The target is an SH3b domain-containing protein from Paracoccaceae.

Target sequence: MRPHFAALLALMIATGCSAGSGAVVKGAGPDDLLKLREGPGLDRKIIIGLPDGTRLTRQNCVTTNGKVWCKVFLTDKPGVSGYVSADYLAHR

Starting nanobody, numbered sequentially along the chain: QVQLVESGGALVQPGGSLRLSCAASGFTIGLYYMRWYRQAPGKEREWVAGMLGLVNLISYEDSVKGRFTISRDDARNTVYLQMNSLKPEDTAVYYCNVFIGEDYWGQGTQVTVSS

Computed backbone of the complex, before any changes:
Amino acid sequence: MRPHFAALLALMIATGCSAGSGAVVKGAGPDDLLKLREGPGLDRKIIIGLPDGTRLTRQNCVTTNGKVWCKVFLTDKPGVSGYVSADYLAHR
Amino acid sequence: QVQLVESGGALVQPGGSLRLSCAASGFTIGLYYMRWYRQAPGKEREWVAGMLGLVNLISYEDSVKGRFTISRDDARNTVYLQMNSLKPEDTAVYYCNVFIGEDYWGQGTQVTVSS
């Protein structure tokens, strides 16, 4: 009898929670809102103001005039999408 | 036109309860971030609570957590602030606010908690 030693224990518990592009609004404070805009830039039309704690799914980001803007959608309402400044995004 | 009208402010004893209302017109309250602020005499206006109905996000200032509850009635287009266990330091004019490209404010309702 030949012993078989195939002890490949590569089971990682992969919790796919908010992994990859998950983000949350943070650091805007109660008196300010992260503006969701139709495009990247402070001159672009505001769609809605988002408070701290809003869960977003981040897509691609671009740099415009030294500021990073990310395409996002509301994780809990994916039909609502636009661009936000990355300055107020935290990873989840 | 956007309008916000607060009501329900009153004189109440410490430990008492009060419910404020913010009747909104010109927009649908569930689609925007609605906030309550307060301003005590001689102080800057401070944020109290906020609600983004679109995603059911609710937040409170630390000193009111567990005592105050923000809620809404979509059929009446009205936001509420239930205030329990009131303290003298809760004495202020309470304002309703919404941001729709710019900030809109109600005229406020006076809450007085007398010791």
């Amino acid at each position: 009898m030949r012993p078989h030693f195939a002890a490949l224990l590569a089971l990682m518990i992969a919790t796919g929670c908010s992994a990859g592009s998950g983000a949350v609004v943070k650091g805007a404070g109660p008196d300010d809102l992260l503006k969701l805009r139709e495009g990247p830039g402070l001159d672009r039309k505001i769609i809605i103001g988002l408070p701290d704690g809003t869960r977003l799914t981040r897509q691609n980001c671009v740099t415009t005039n030294g500021k990073v803007w990310c395409k996002v959608f509301l994780t809990d309402k994916p039909g609502v999408s636009g661009y936000v400044s990355a300055d107020y995004l935290a990873h989840r | 036109q956007v309008q916000l009208v607060e009501s329900g402010g009153a004189l109440v004893q410490p430990g008492g309860s009060l419910r404020l209302s913010c009747a909104a017109s010109g927009f649908t309250i569930g689609l925007y971030y609605m906030r309550w602020y307060r301003q005590a005499p001689g102080k800057e206006r401070e944020w109290v609570a906020g609600m983004l109905g679109l995603v059911n996000l609710i937040s409170y200032e630390d000193s009111v957590k567990g005592r105050f509850t923000i809620s809404r009635d979509d059929a009446r287009n009205t936001v509420y602030l239930q205030m329990n266990s009131l303290k003298p330091e809760d004495t202020a004019v309470y304002y309703c606010n919404v941001f729709i490209g710019e900030d809109y404010w109600g005229q406020g309702t006076q809450v007085t908690v007398s010791s």

All structures and binding effects described here are computational predictions rather than measurements.

Round 1 combines p.Leu31Arg and p.Arg35Gln, and predicted binding is far weaker than for the starting design, the first baseline. Both sites lie in the binder's CDR1, where Leu31 grazes target Ile48 and Arg35 hydrogen-bonds to the backbone of target Pro30. Glutamine is shorter and uncharged, but the variant has no reliable pose to show which edit matters.

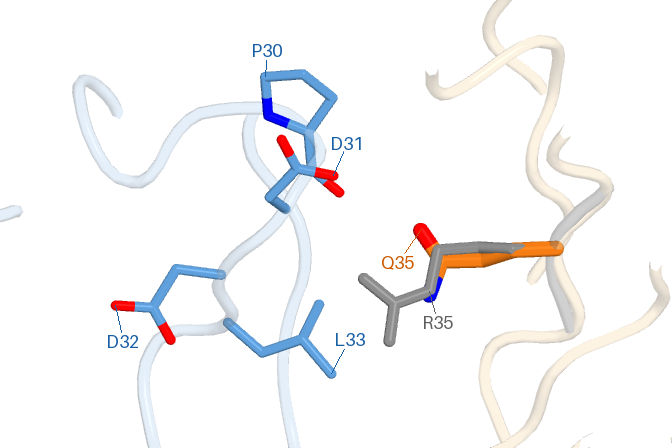
The p.Arg35Gln variant is overlaid on the earlier pose near target Pro30 to Leu33, with the old side chain gray, the new orange and target residues blue. In every panel, a dashed line is a polar contact in that particular model; some don't hold up in repeat predictions, and the text doesn't count them.

Round 2 pairs p.Leu31Gln with p.Arg35Asp, which together greatly weaken the predicted interaction. No dependable pose emerges. Aspartate cannot donate arginine's hydrogen bond and may be repelled by target Asp31 and Asp32, although its effect is not isolated.

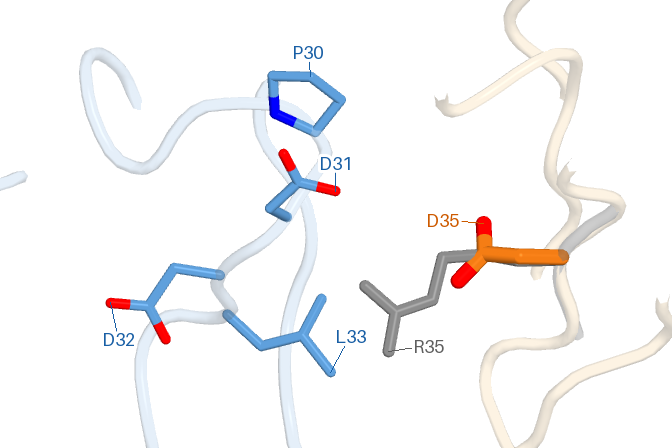
The p.Arg35Asp variant is overlaid on the earlier pose near target Pro30 to Leu33.

In round 3, p.Arg35Tyr and p.Leu54Phe sharply lower predicted binding. The binder's Leu54, in CDR2, ordinarily rests against target Leu74, Lys77 and Val80. Either new ring might fit poorly, but the variant cannot be placed with confidence.

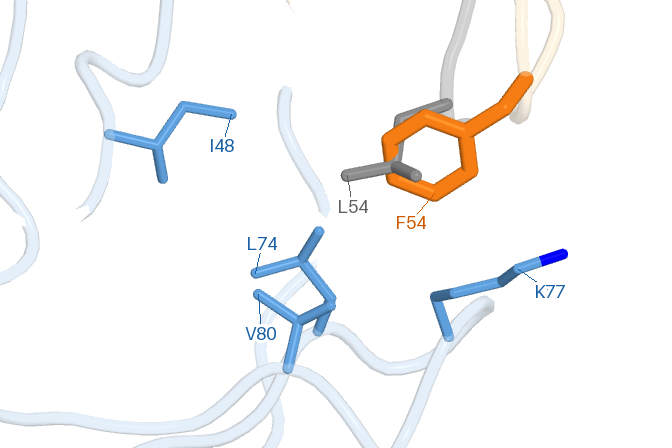
The p.Leu54Phe variant is overlaid on the earlier pose beside target Ile48, Leu74, Lys77 and Val80.

With p.Leu52Phe in round 4, the binder is expected to outbind the baseline. Leucine at this CDR2 position reaches only target Pro51, whereas phenylalanine also covers Ile48 and Leu50. The broad ring probably buries more of this hydrophobic strand surface. This variant becomes the baseline.

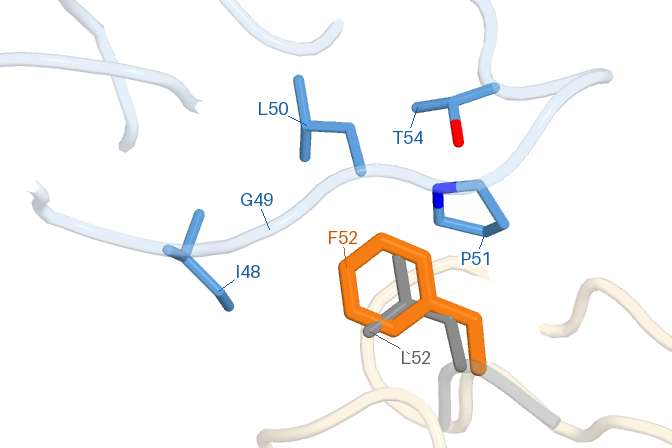
The p.Leu52Phe edit is shown with target Ile48, Gly49, Leu50, Pro51 and Thr54.

Round 5 tests p.Leu57Lys with p.Phe99His, and computed binding falls far below the baseline. Lysine keeps the CDR2 contact with target Gly53. In CDR3, histidine retains target Leu33 and Lys35 but loses Ile46, suggesting that a smaller, more polar ring covers this patch poorly. Binder Phe52 gains target Leu74, yet this does not offset the paired edits.

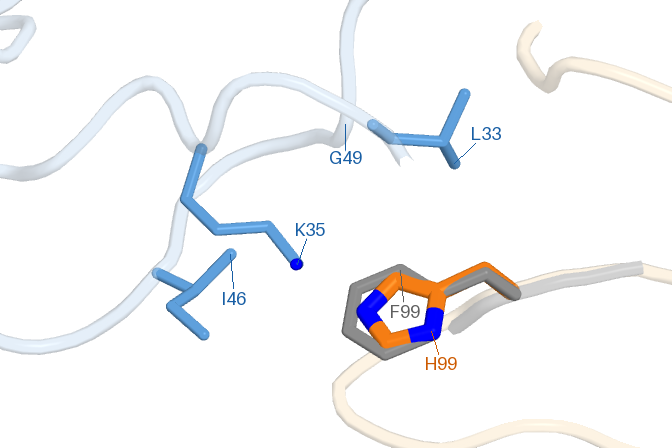
The p.Phe99His edit is shown with target Leu33, Lys35, Ile46 and Gly49.

Round 6 introduces p.Leu54Asp, which severely weakens the modelled interaction. In the current baseline, binder Leu54 packs against target Lys77. Aspartate could in principle pair with that lysine, but no reliable pose results, so the leucine may be using the lysine's nonpolar stem.

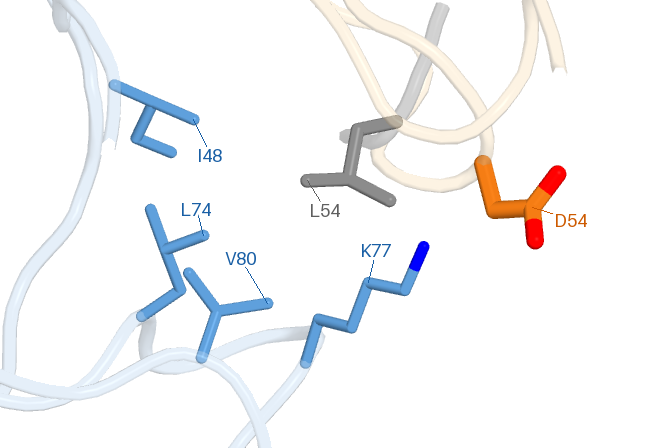
The p.Leu54Asp edit is shown with target Ile48, Leu74, Lys77 and Val80.

In round 7, p.Leu54Gly greatly lowers predicted binding, again leaving the pose uncertain. Glycine removes the side chain that meets target Lys77 and may loosen the loop. Since it adds no charge, the two single edits here point to lost leucine packing as a shared cause.

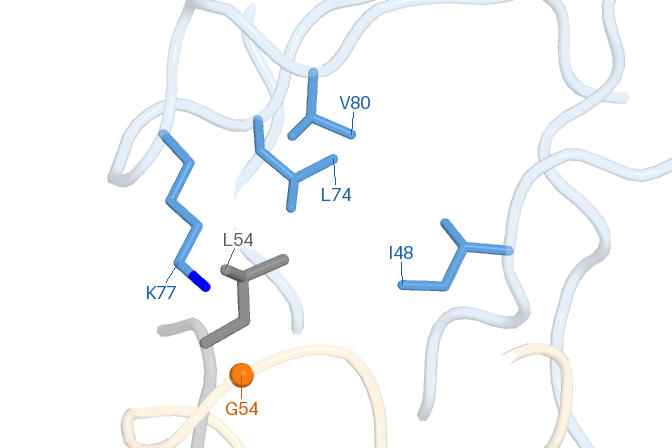
The p.Leu54Gly edit is shown with target Ile48, Leu74, Lys77 and Val80.

Carrying p.Leu31Asp and p.Phe52Leu in round 8, the binder is expected to fall well short of the baseline. Its residue 31 still only brushes target Ile48, while the restored leucine gives up target Ile48 and Leu50 and keeps Pro51. This reverses the gain of round 4, though the aspartate may add a cost.

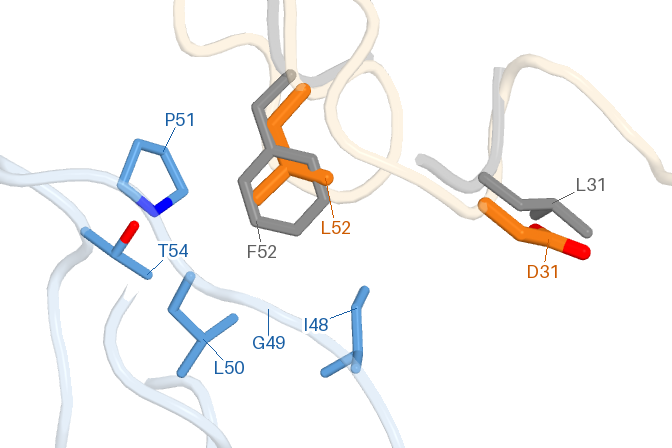
The p.Phe52Leu and p.Leu31Asp edits are shown with target Ile48 to Pro51 and Thr54.

For p.Arg35His in round 9, predicted binding is much weaker than for the baseline. Binder Arg35 at this stage hydrogen-bonds to the backbone of target Asp31 and lies against target Leu33. Histidine yields no trustworthy pose, perhaps because it lacks arginine's reach and stable positive charge.

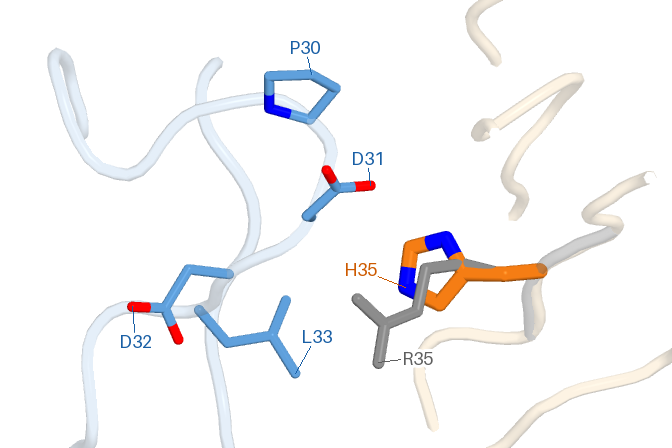
The p.Arg35His variant is overlaid on the earlier pose near target Pro30 to Leu33.

Round 10 combines p.Thr28Asp and p.Val55Ile, which strengthen the predicted interaction. Binder position 28, in CDR1, makes no persistent target contact before or after. In CDR2, valine touches target Leu74 and Asp76, whereas isoleucine touches Thr54 and Asp76. The extra carbon may improve the fit, but neither edit can be credited alone. Both join Phe52 in the new baseline.

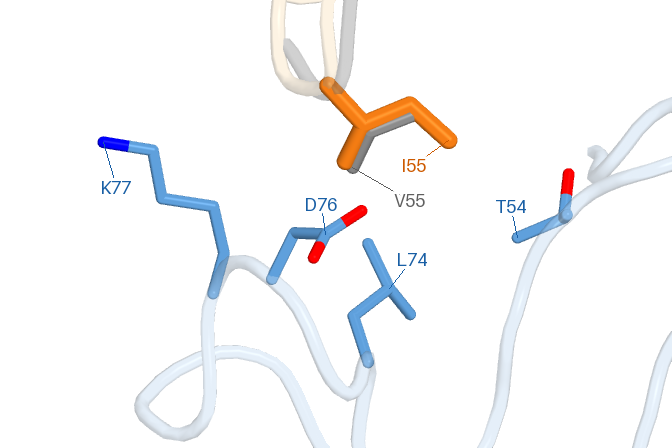
The p.Val55Ile edit is shown with target Thr54, Leu74, Asp76 and Lys77.

In round 11, p.Tyr33Trp sharply lowers computed binding. Either ring at this CDR1 position packs against target Leu33 and Pro51. However, binder Arg35 loses its contact with target Leu33, while framework Tyr37 gains a hydrogen bond to target Asp31. The larger indole may disturb its neighbours' fit.

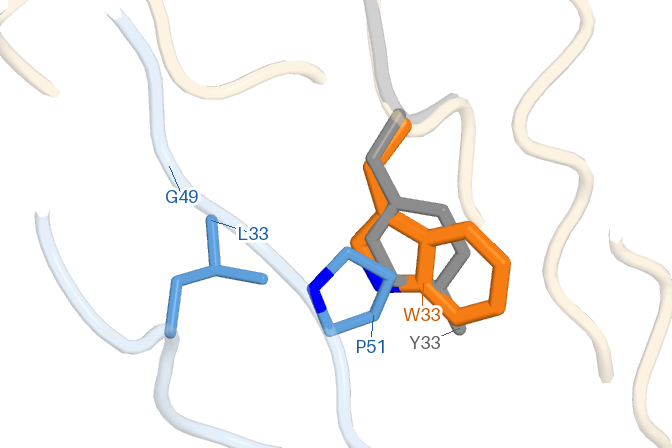
The p.Tyr33Trp edit is shown with target Leu33, Gly49 and Pro51.

With p.Arg35Gln alone in round 12, the binder is predicted to trail the baseline badly. Arginine now rests on target Leu33, and glutamine gives no convincing pose. Hydrogen-bonding ability thus seems insufficient here, and arginine's length and charge beside an acidic target loop may both matter.

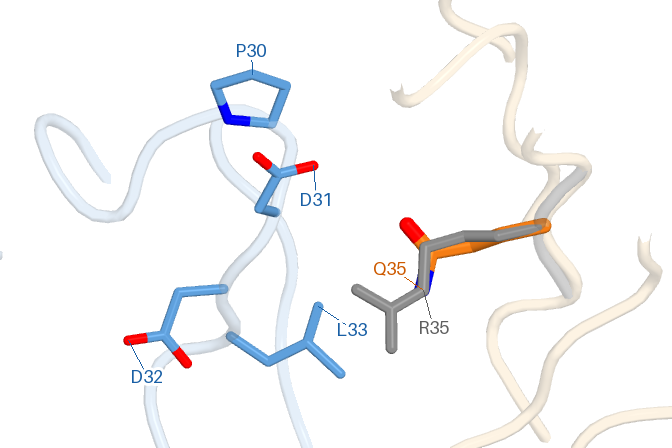
The p.Arg35Gln variant is overlaid on the earlier pose near target Pro30 to Leu33.

For p.Phe99Gln in round 13, modelled binding is far below the baseline. Like histidine, glutamine keeps target Leu33 and Lys35 but loses Ile46, while binder Phe52 picks up target Leu74. This single edit supports the inference that position 99 needs a large hydrophobic side chain to span the patch.

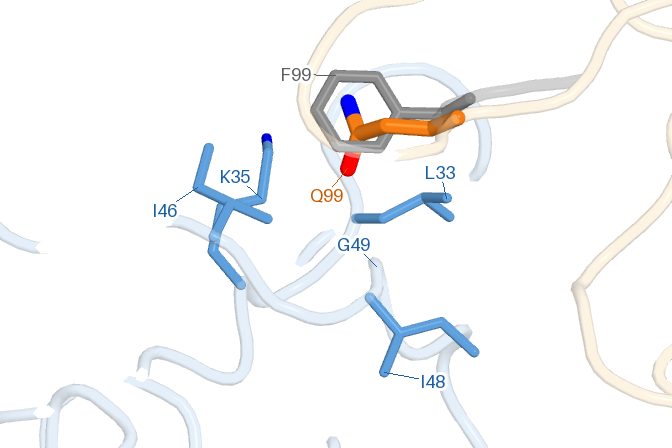
The p.Phe99Gln edit is shown with target Leu33, Lys35, Ile46, Ile48 and Gly49.

Round 14 pairs p.Leu54Trp with p.Ile55Asp, and they greatly weaken the predicted interaction. The binder adopts a different pose, in which these positions leave target Lys77, Thr54 and Asp76. Tryptophan instead hydrogen-bonds to target Ser21 and packs against Ala90 and His91, and aspartate forms a salt bridge with target Arg58. These new contacts apparently cannot replace the original fit.

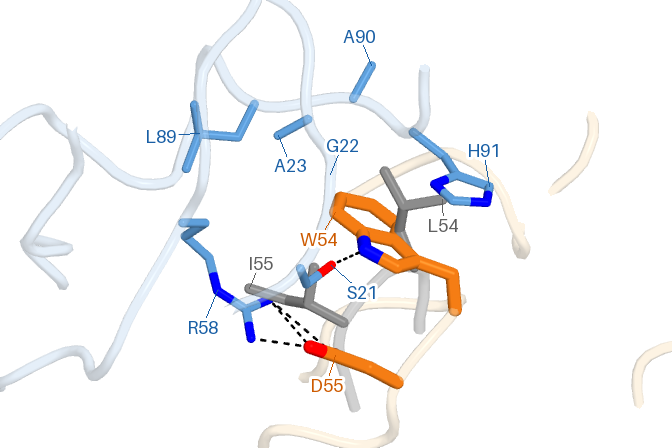
The p.Leu54Trp and p.Ile55Asp edits are shown with the old binder overlaid on the new pose, near target Ser21, Arg58, Ala90 and His91.

In round 15, p.Leu57Ser and p.Gly101Ser lower predicted binding. Binder position 101, in CDR3, skims target Ile46 either way, while the short serine at 57 loses leucine's contact with target Gly53. That lost packing is a plausible cause, although the edits are not separated.

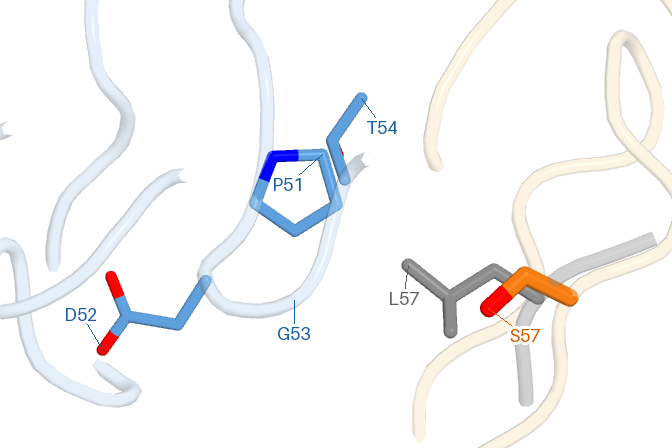
The p.Leu57Ser edit is shown with target Pro51, Asp52, Gly53 and Thr54.

With p.Leu57Val in round 16, the binder is expected to underperform the baseline by a wide margin. Valine is hydrophobic but shorter than leucine and also loses target Gly53, suggesting that reach matters. Binder Tyr37 gains a hydrogen bond to target Asp31 without rescuing the variant. The contacts do not explain why the drop exceeds that with the serine pair.

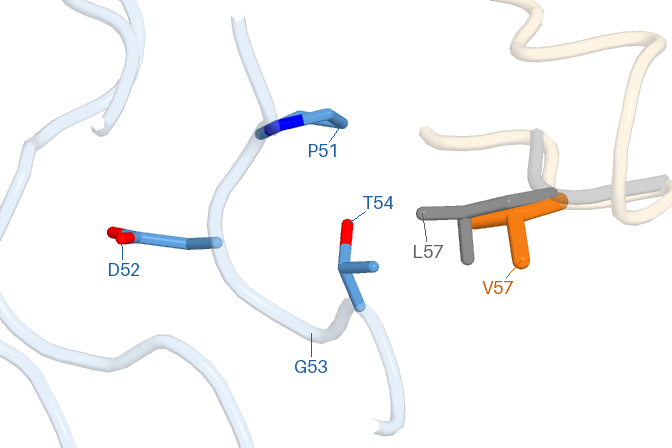
The p.Leu57Val edit is shown with target Pro51, Asp52, Gly53 and Thr54.

For p.Tyr33Arg in round 17, predicted binding is much weaker than for the baseline, and the pose is unresolved. A flexible, charged side chain is probably a poor substitute for a flat ring against nonpolar target Leu33 and Pro51.

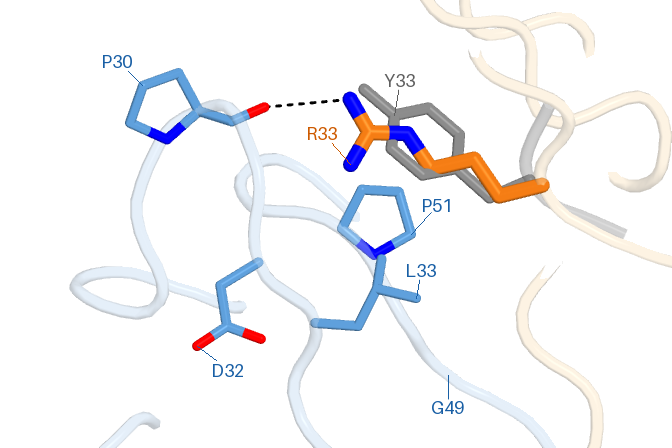
The p.Tyr33Arg edit is shown with target Pro30, Asp32, Leu33, Gly49 and Pro51.

Round 18 combines p.Leu31Met and p.Tyr33Phe, which greatly weaken the computed interaction. Methionine still grazes target Ile48, and phenylalanine keeps target Leu33 and Pro51, so the contacts offer no explanation. The tyrosine hydroxyl could matter, but so could the edit at binder position 31.

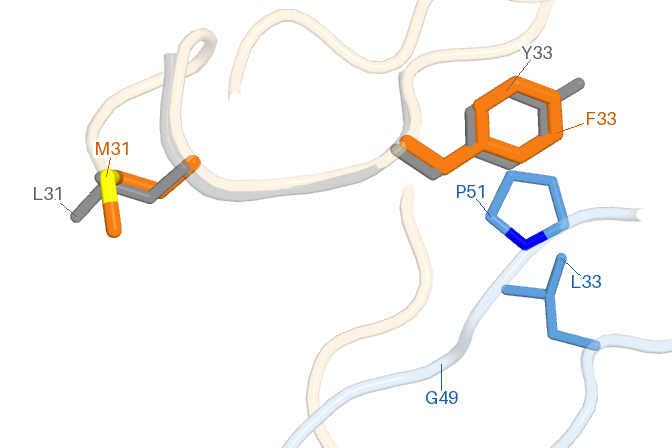
The p.Tyr33Phe and p.Leu31Met edits are shown with target Leu33, Gly49 and Pro51.

The best design is the round 10 baseline, carrying p.Thr28Asp, p.Leu52Phe and p.Val55Ile. It has a confidently modelled interface and is predicted to bind far better than the starting nanobody.

Final sequence: QVQLVESGGALVQPGGSLRLSCAASGFDIGLYYMRWYRQAPGKEREWVAGMFGLINLISYEDSVKGRFTISRDDARNTVYLQMNSLKPEDTAVYYCNVFIGEDYWGQGTQVTVSS

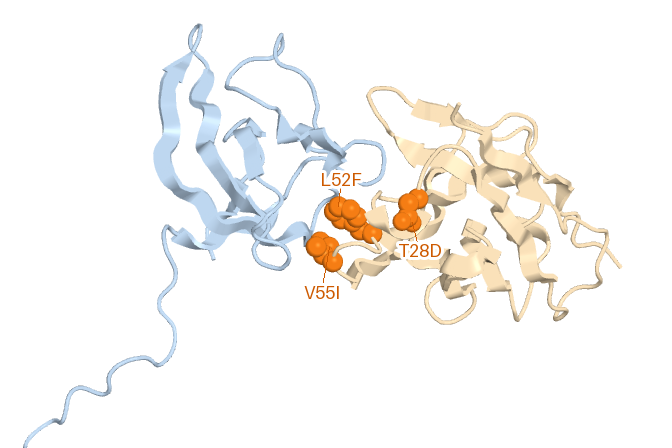
The final complex is shown with the target pale blue, the binder pale orange and the side chains that differ from the start as orange spheres.

For this target, the predictions favor well-fitted aromatic and aliphatic packing. At its centre, binder Phe52 covers target Ile48, Leu50 and Pro51, binder Tyr33 lies on target Leu33 and Pro51, and binder Phe99 spans target Leu33, Lys35 and Ile46. Binder position 35 prefers a long, positive arginine beside target Leu33 and the adjoining acidic loop. CDR2 suits aliphatic side chains, with Leu54 against target Lys77, Ile55 against target Thr54 and Asp76, and Leu57 against target Gly53. The support for Ile55 is shared with binder Asp28. Binder Tyr32 and framework Trp47 also touch target Ile48 and Pro30, respectively, but remain untested.

The predictions disfavor replacing the binder's Arg35, exchanging its Tyr33 for a larger ring or a charge, making position 99 polar, or shortening positions 52, 54 and 57. Added bulk is favored only where it appears to cover more nonpolar target surface, as at binder position 52, and a new hydrogen bond or salt bridge does not by itself signal better predicted binding.